The target was a Pseudomonas transmembrane protein.

Target sequence: MPLRIPGLVLSATLMFGALSFYSFIDNLSVRRPAVIELSDSRQYIVERVDFPSLFFGEDFSYLRVTDQDAPKYIYRSPLYPTRLLLLQVNEGEGRVSVPNIDFLTAEKIFVFHDRRWMDHAMNYFVSNTPYVVESLGEGER

Starting minibinder sequence: LSEYEKYKLPKSVYWRDFLKAVYELLDAYLEGNTDFDAYFEIVKKYLPDLSDEVAKFIVKEGMKILKEYGKDEDEVLEKAILFFAKLREANAQ

Predicted complex (target, then binder):
Amino acid sequence: MPLRIPGLVLSATLMFGALSFYSFIDNLSVRRPAVIELSDSRQYIVERVDFPSLFFGEDFSYLRVTDQDAPKYIYRSPLYPTRLLLLQVNEGEGRVSVPNIDFLTAEKIFVFHDRRWMDHAMNYFVSNTPYVVESLGEGER
Amino acid sequence: LSEYEKYKLPKSVYWRDFLKAVYELLDAYLEGNTDFDAYFEIVKKYLPDLSDEVAKFIVKEGMKILKEYGKDEDEVLEKAILFFAKLREANAQ
Repeated sequence: MPLRIPGLVLSATLMFGALSFYSFIDNLSVRRPAVIELSDSRQYIVERVDFPSLFFGEDFSYLRVTDQDAPKYIYRSPLYPTRLLLLQVNEGEGRVSVPNIDFLTAEKIFVFHDRRWMDHAMNYFVSNTPYVVESLGEGER
Repeated sequence: LSEYEKYKLPKSVYWRDFLKAVYELLDAYLEGNTDFDAYFEIVKKYLPDLSDEVAKFIVKEGMKILKEYGKDEDEVLEKAILFFAKLREANAQ
């Protein structure tokens, strides 16, 4: 069975790759944030977590939101350019907000205010929370 | 301390409303409109709780950003966010 040994090596390599990727994704809710802030009510912890760059281009980060009244679930946003993700938090009208991103506290969804949005393939894994993109300043048509 | 401290921001000023103003100012700039009073009306439309003094300051600084970066939407957005963050920090006493 000369082909069985190469097949075993390939299978072990693929299994190791899958487990490593799963472990990386599982770590997204607990990895060290670059910036941490509290919402005005102090109910929400808002974190910017930097995402490692894999290729040429701009640095990306994601937002993590923890509701301290229900801290078991940590809400992760899709990736957004780090240079635009300034953690200046305000809270009001049922939202916890940073410049381009609102978190709707009742619905538990992210709303992005970006008219040049490009969805990254990694967002299938990075985001664990529903999100929508709304255009701003374009004339609400 | 900083020059930003004299420009008081109401608590009702949210990021999404500031960004609506930024995008409309940028669009006006790209259409060739550089009128201060037109920009003031845009700022007051989205941020009606601002005093006239604060709104004029925002227009003044916004015109500087647009003059230097107005062909690059990402740069305008980044510079506008940084400007407003400094203004918010000066008000967060």

All structures and binding changes below came from a model's predictions for each variant, not from measurement.

Design 1 combined K20A in binder helix 1 with E73K and A85H in helix 4, and was strongly disfavored by the calculation. Originally, K20 lay against target L136, E73 formed a salt bridge with target R115, and A85 rested on target Q88. The variant could not be placed reliably, so the responsible replacement was unclear.

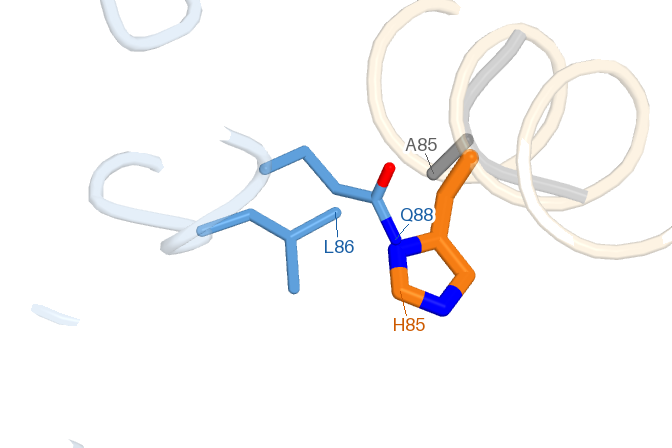
A85H near target L86 and Q88, overlaid on the earlier pose, with the old side chain gray, the new one orange and target residues blue. Each close-up shows one of several predicted models, with close polar atoms joined by dashes; only those that persist from model to model count as bonds in the text.

Design 2, with Y14D in the loop before helix 1 and L82D in helix 4, was predicted to impair binding greatly. Y14 had covered target G92 and E93, whereas D14 only grazed target N90, and binder V13 lost its backbone hydrogen bond to N90. D82 gave up a marginal contact with target L86. Exchanging a ring for a carboxylate near the acidic E93 may have contributed.

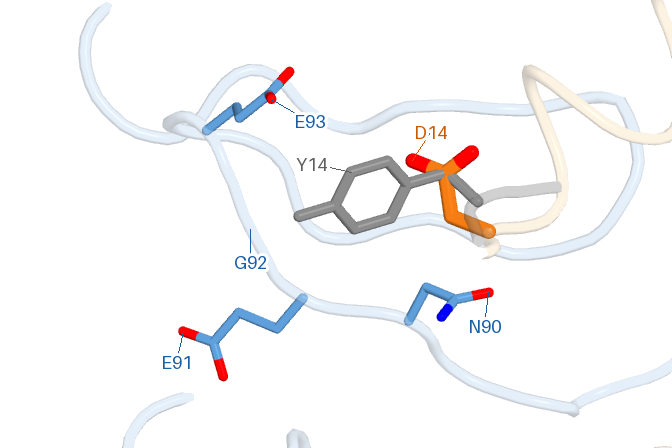
Y14D beside target N90, E91, G92 and E93.

In design 3, L19A and K20M in helix 1, together with A85Q, were heavily disfavored by the calculation. L19 had nestled against target P99 and N100, which alanine would probably struggle to reach, but no dependable pose emerged to show the new contacts.

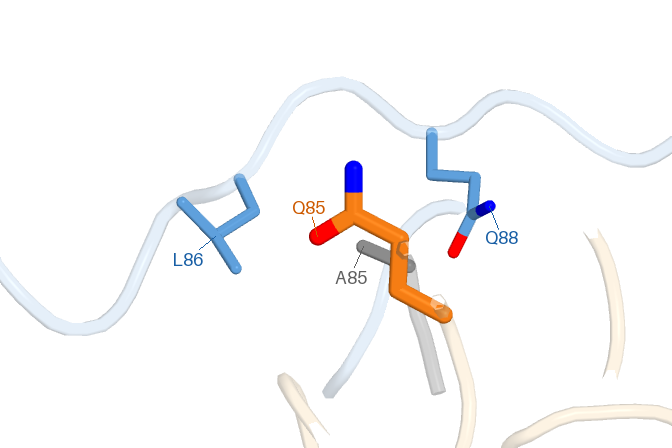
A85Q with target L86 and Q88.

Design 4 carried L19F alone and was predicted to impair binding severely. Phenylalanine kept the contact with target P99 but lost N100, and new contacts from helix 4 did not compensate. The rigid ring presumably fitted this site less well than branched leucine.

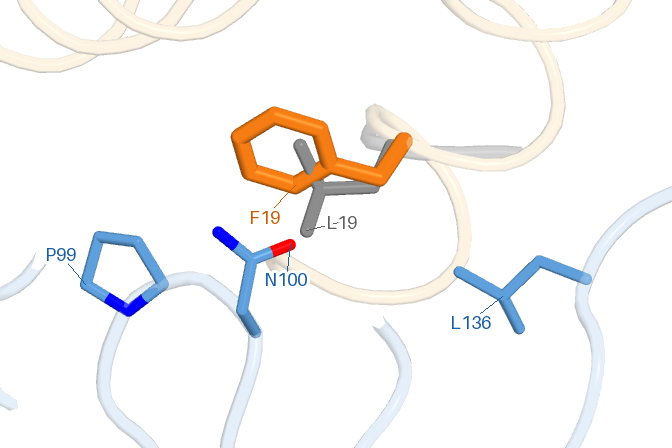
L19F among target P99, N100 and L136.

Design 5 introduced D17N and E24R in helix 1 and D74H in helix 4, and the calculation favored it. Position 17 made no lasting target contact in either form. Unlike the glutamate, R24 reached the target, hydrogen bonding to the backbone of G137 and E140. H74 traded salt bridges with target R83 and R116 for packing against target L84, D114 and R116 and a hydrogen bond to D114. Binder Y23 and Y46 also gained hydrogen bonds, to the target R115 backbone and E140 respectively. No replacement could be credited alone, and all three were carried forward as this design succeeded the starting sequence as the running best.

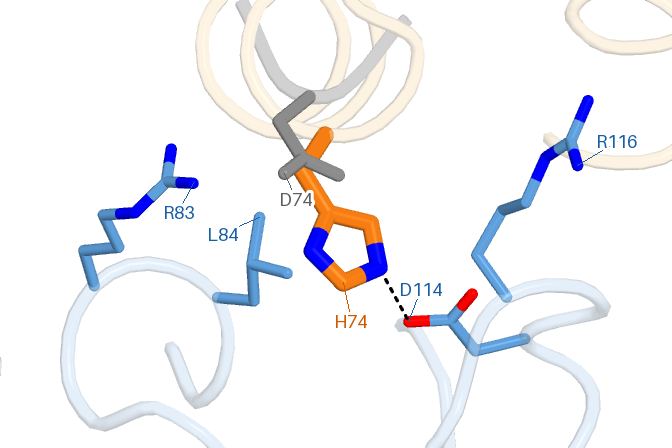
D74H with target R83, L84, D114 and R116.

Design 6, I58M in helix 3, left predicted binding essentially unchanged. Neither side chain engaged the target steadily, and the replacement was not kept.

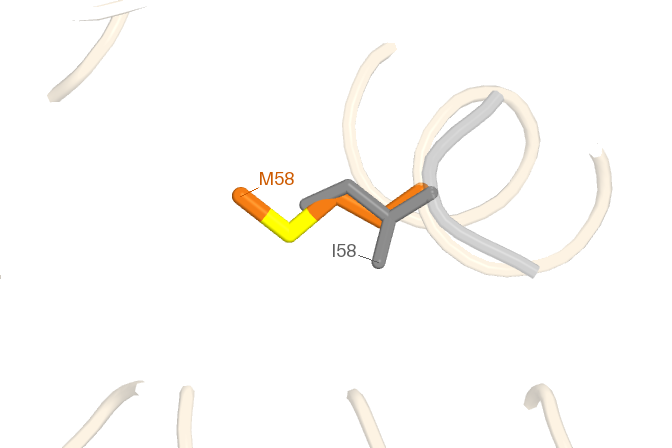
I58M, with no target residue close enough to draw.

For design 7, the loop replacement S51D was about neutral in the calculation. Position 51 stayed off the interface, and the loss of some contacts between target E140 and binder R24 and Y46 apparently mattered little. Design 5 remained the running best.

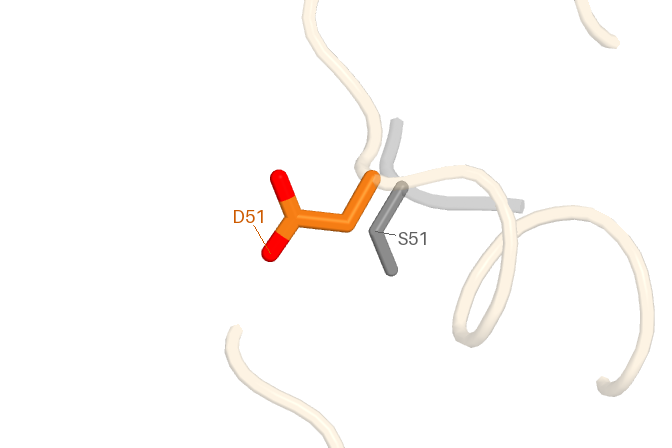
S51D, with no target residue within drawing range.

Design 8 placed L19Y, R24A and L26F in helix 1 and was predicted to impair binding. Y19 left target P99, kept N100 and hydrogen bonded to H113. A24 lost the arginine's bonds to the target backbone, while position 26 still only brushed target R115. Either the ring at 19 or the truncation at 24 could have been costly.

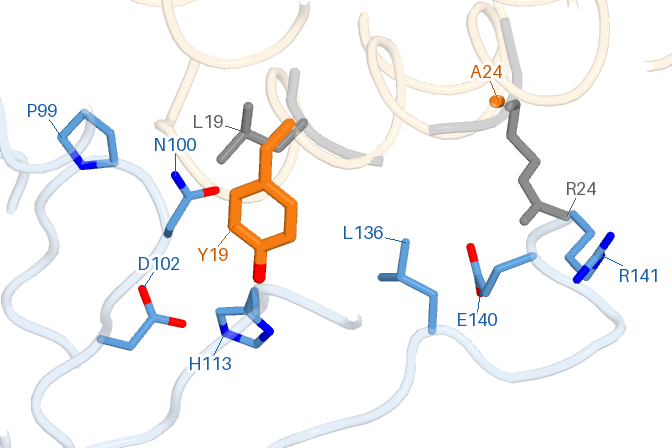
L19Y and R24A with target residues including P99, N100, H113 and E140.

W15F, in helix 1, made up design 9 and was sharply disfavored by the calculation. Tryptophan had hydrogen bonded to the backbone of target Q88 and lain across Q88, V98 and P99. Phenylalanine retained only P99, and binder L19 shifted from target P99 and N100 to H113 and L136. The site appeared to need the indole's breadth, its NH donor, or both.

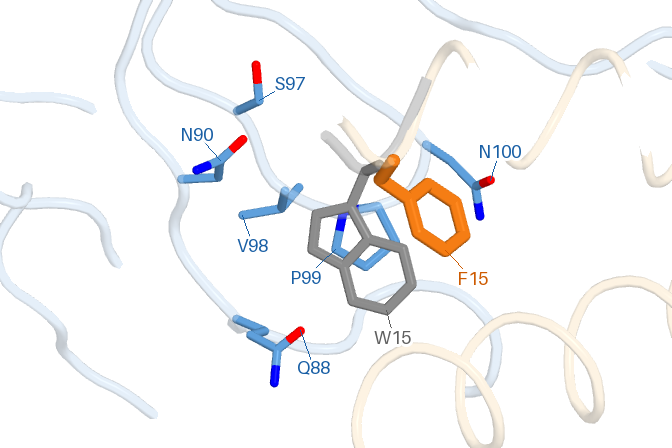
W15F with target residues including Q88, V98 and P99.

Design 10 carried E73R in helix 4 and was predicted to improve binding. E73 had formed salt bridges with target R115 and R116 but also sat near the acidic D114, whereas R73 made no persistent contact. Binder L19 moved from target P99 to L136, and binder Y23 let go of target R115. Relief of repulsion from D114 was possible, but the contacts did not readily explain the gain. E73R joined the running best, suggesting that a positive charge here was not in itself the problem in design 1.

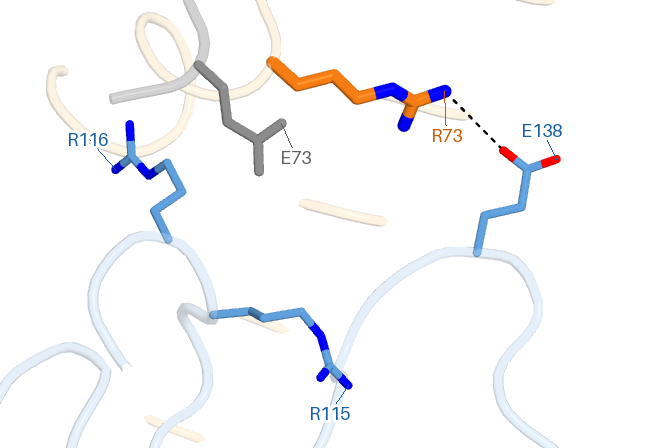
E73R near target R115, R116 and E138.

Design 11 combined Y14R in the loop with H74Q and R88D in helix 4, and the calculation strongly disfavored it. In the running best, Y14 lay along target N90, G92 and E93, H74 touched target R116, and R88 hydrogen bonded to target Q88 and the V89 backbone. The variant's placement was too uncertain to reveal which contacts survived.

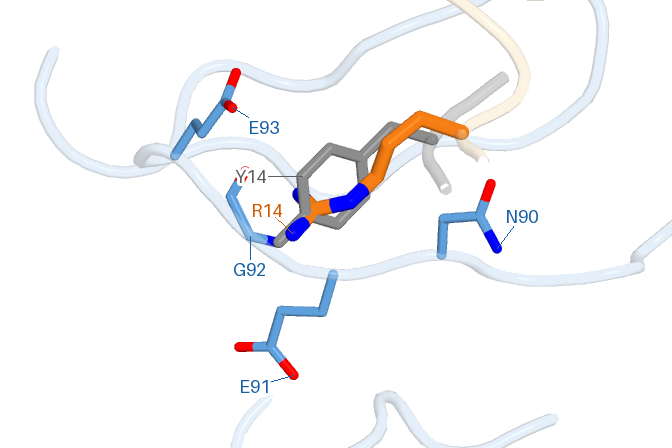
Y14R beside target N90, E91, G92 and E93.

In design 12, Y14K and K20A were predicted to impair binding markedly. K14 touched target N90 and hydrogen bonded to the E91 backbone but no longer covered G92 and E93, and A20 scarcely reached target L136. As in design 2, binder V13 lost its bond to target N90, hinting that tyrosine helped position the loop, although Y14 was never replaced alone.

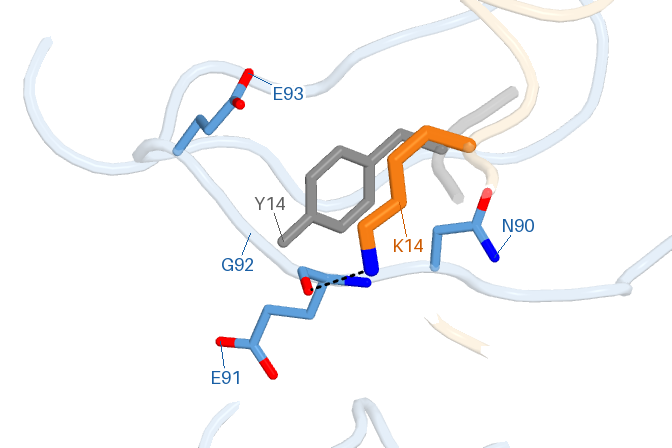
Y14K alongside target N90 through E93.

Design 13 paired R16N in helix 1 with E89D in helix 4 and was greatly disfavored by the calculation. R16 had formed a salt bridge with target E93 while lying against the like-charged R95, and E89 had hydrogen bonded to target Q88. The shorter side chains may have failed to reach these partners, though no trustworthy pose was available to confirm this.

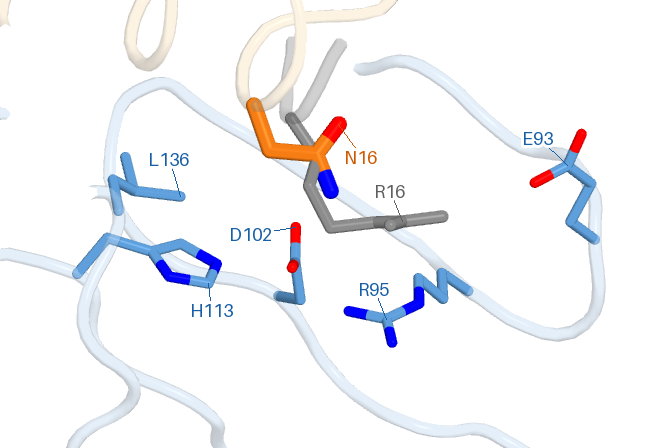
R16N with target residues including E93, R95 and H113.

Design 14, R88M in helix 4, was predicted to impair binding. Methionine settled against target Q88 and N90 but could not reproduce arginine's hydrogen bonds to Q88 and the V89 backbone. Binder E89 also lost its bond to target Q88. Nonpolar packing seemed an incomplete substitute for this polar network.

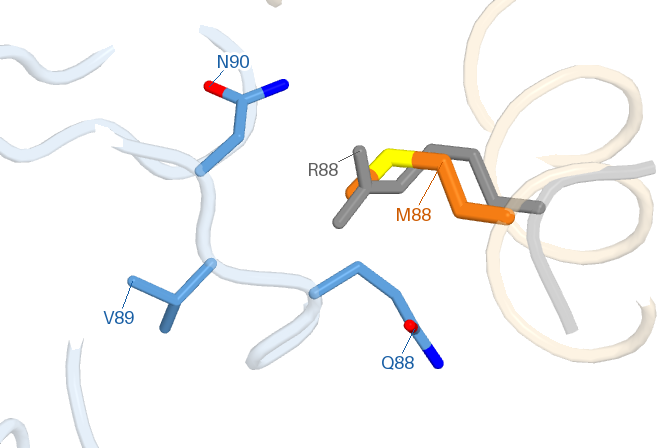
R88M with target Q88, V89 and N90.

Design 15 brought L77V and F84L into helix 4 and was favored by the calculation over design 10. V77 made a glancing contact with target N100, where leucine had made no steady one, and binder position 84 remained off the interface. The contacts did not account for the gain, which might have reflected repacking within the binder. Both replacements entered the running best.

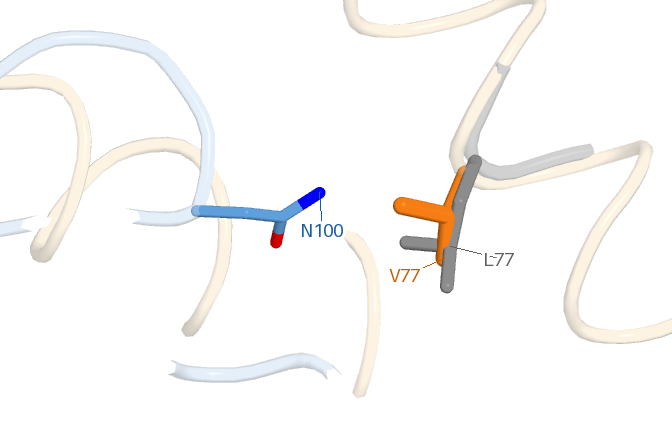
L77V near target N100.

With R88E, design 16 was predicted to impair binding severely. No reliable pose was obtained, but glutamate could not have donated arginine's hydrogen bonds to target Q88 and the V89 backbone. A need for a donor here was also consistent with the methionine and aspartate variants.

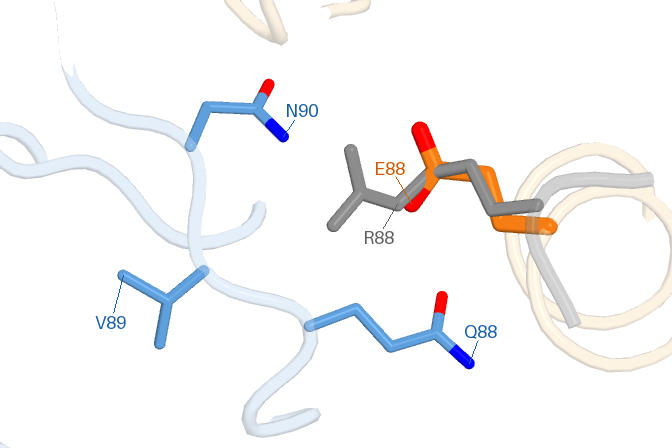
R88E with target Q88, V89 and N90.

The best design overall was design 15, which carried D17N, E24R, E73R, D74H, L77V and F84L. The calculation strongly favored it over the starting design, and its interface was modelled with confidence.

Final sequence: LSEYEKYKLPKSVYWRNFLKAVYRLLDAYLEGNTDFDAYFEIVKKYLPDLSDEVAKFIVKEGMKILKEYGKDRHEVVEKAILFLAKLREANAQ

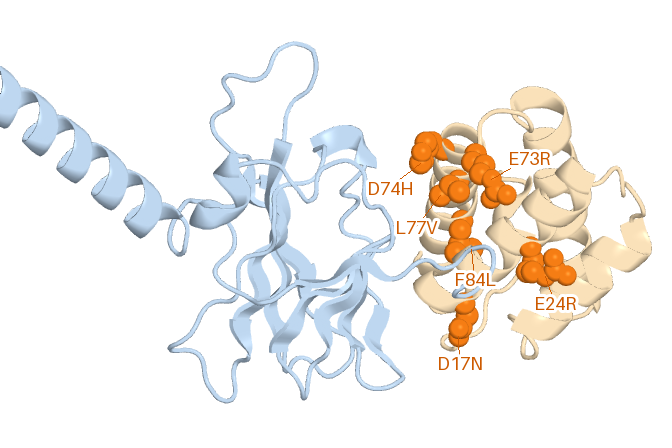
The final complex, with the target pale blue, the binder pale orange and side chains differing from the start as orange spheres.

The predictions favored a binder that gripped the target from Q88 to E93 and covered the nearby V98, P99 and N100. Single replacements gave the clearest preferences: tryptophan at binder position 15 for broad packing and a backbone hydrogen bond, leucine rather than phenylalanine at 19 against target N100 and L136, and arginine at 88 as a long donor to target Q88 and V89. Combined replacements suggested, less firmly, keeping the binder's aromatic Y14, its long, charged R16, K20 and E89, and its small A85.

The calculation also preferred arginine to glutamate at binder position 73, despite the lost salt bridges, and favored the binder sets N17/R24/H74 and V77/L84 as groups. Replacements at 51 and 58, off the interface, offered no predicted benefit. The changes to avoid were a smaller ring at 15, an aromatic ring at 19, a nonpolar or acidic residue at 88 and, probably, a charged residue at 14.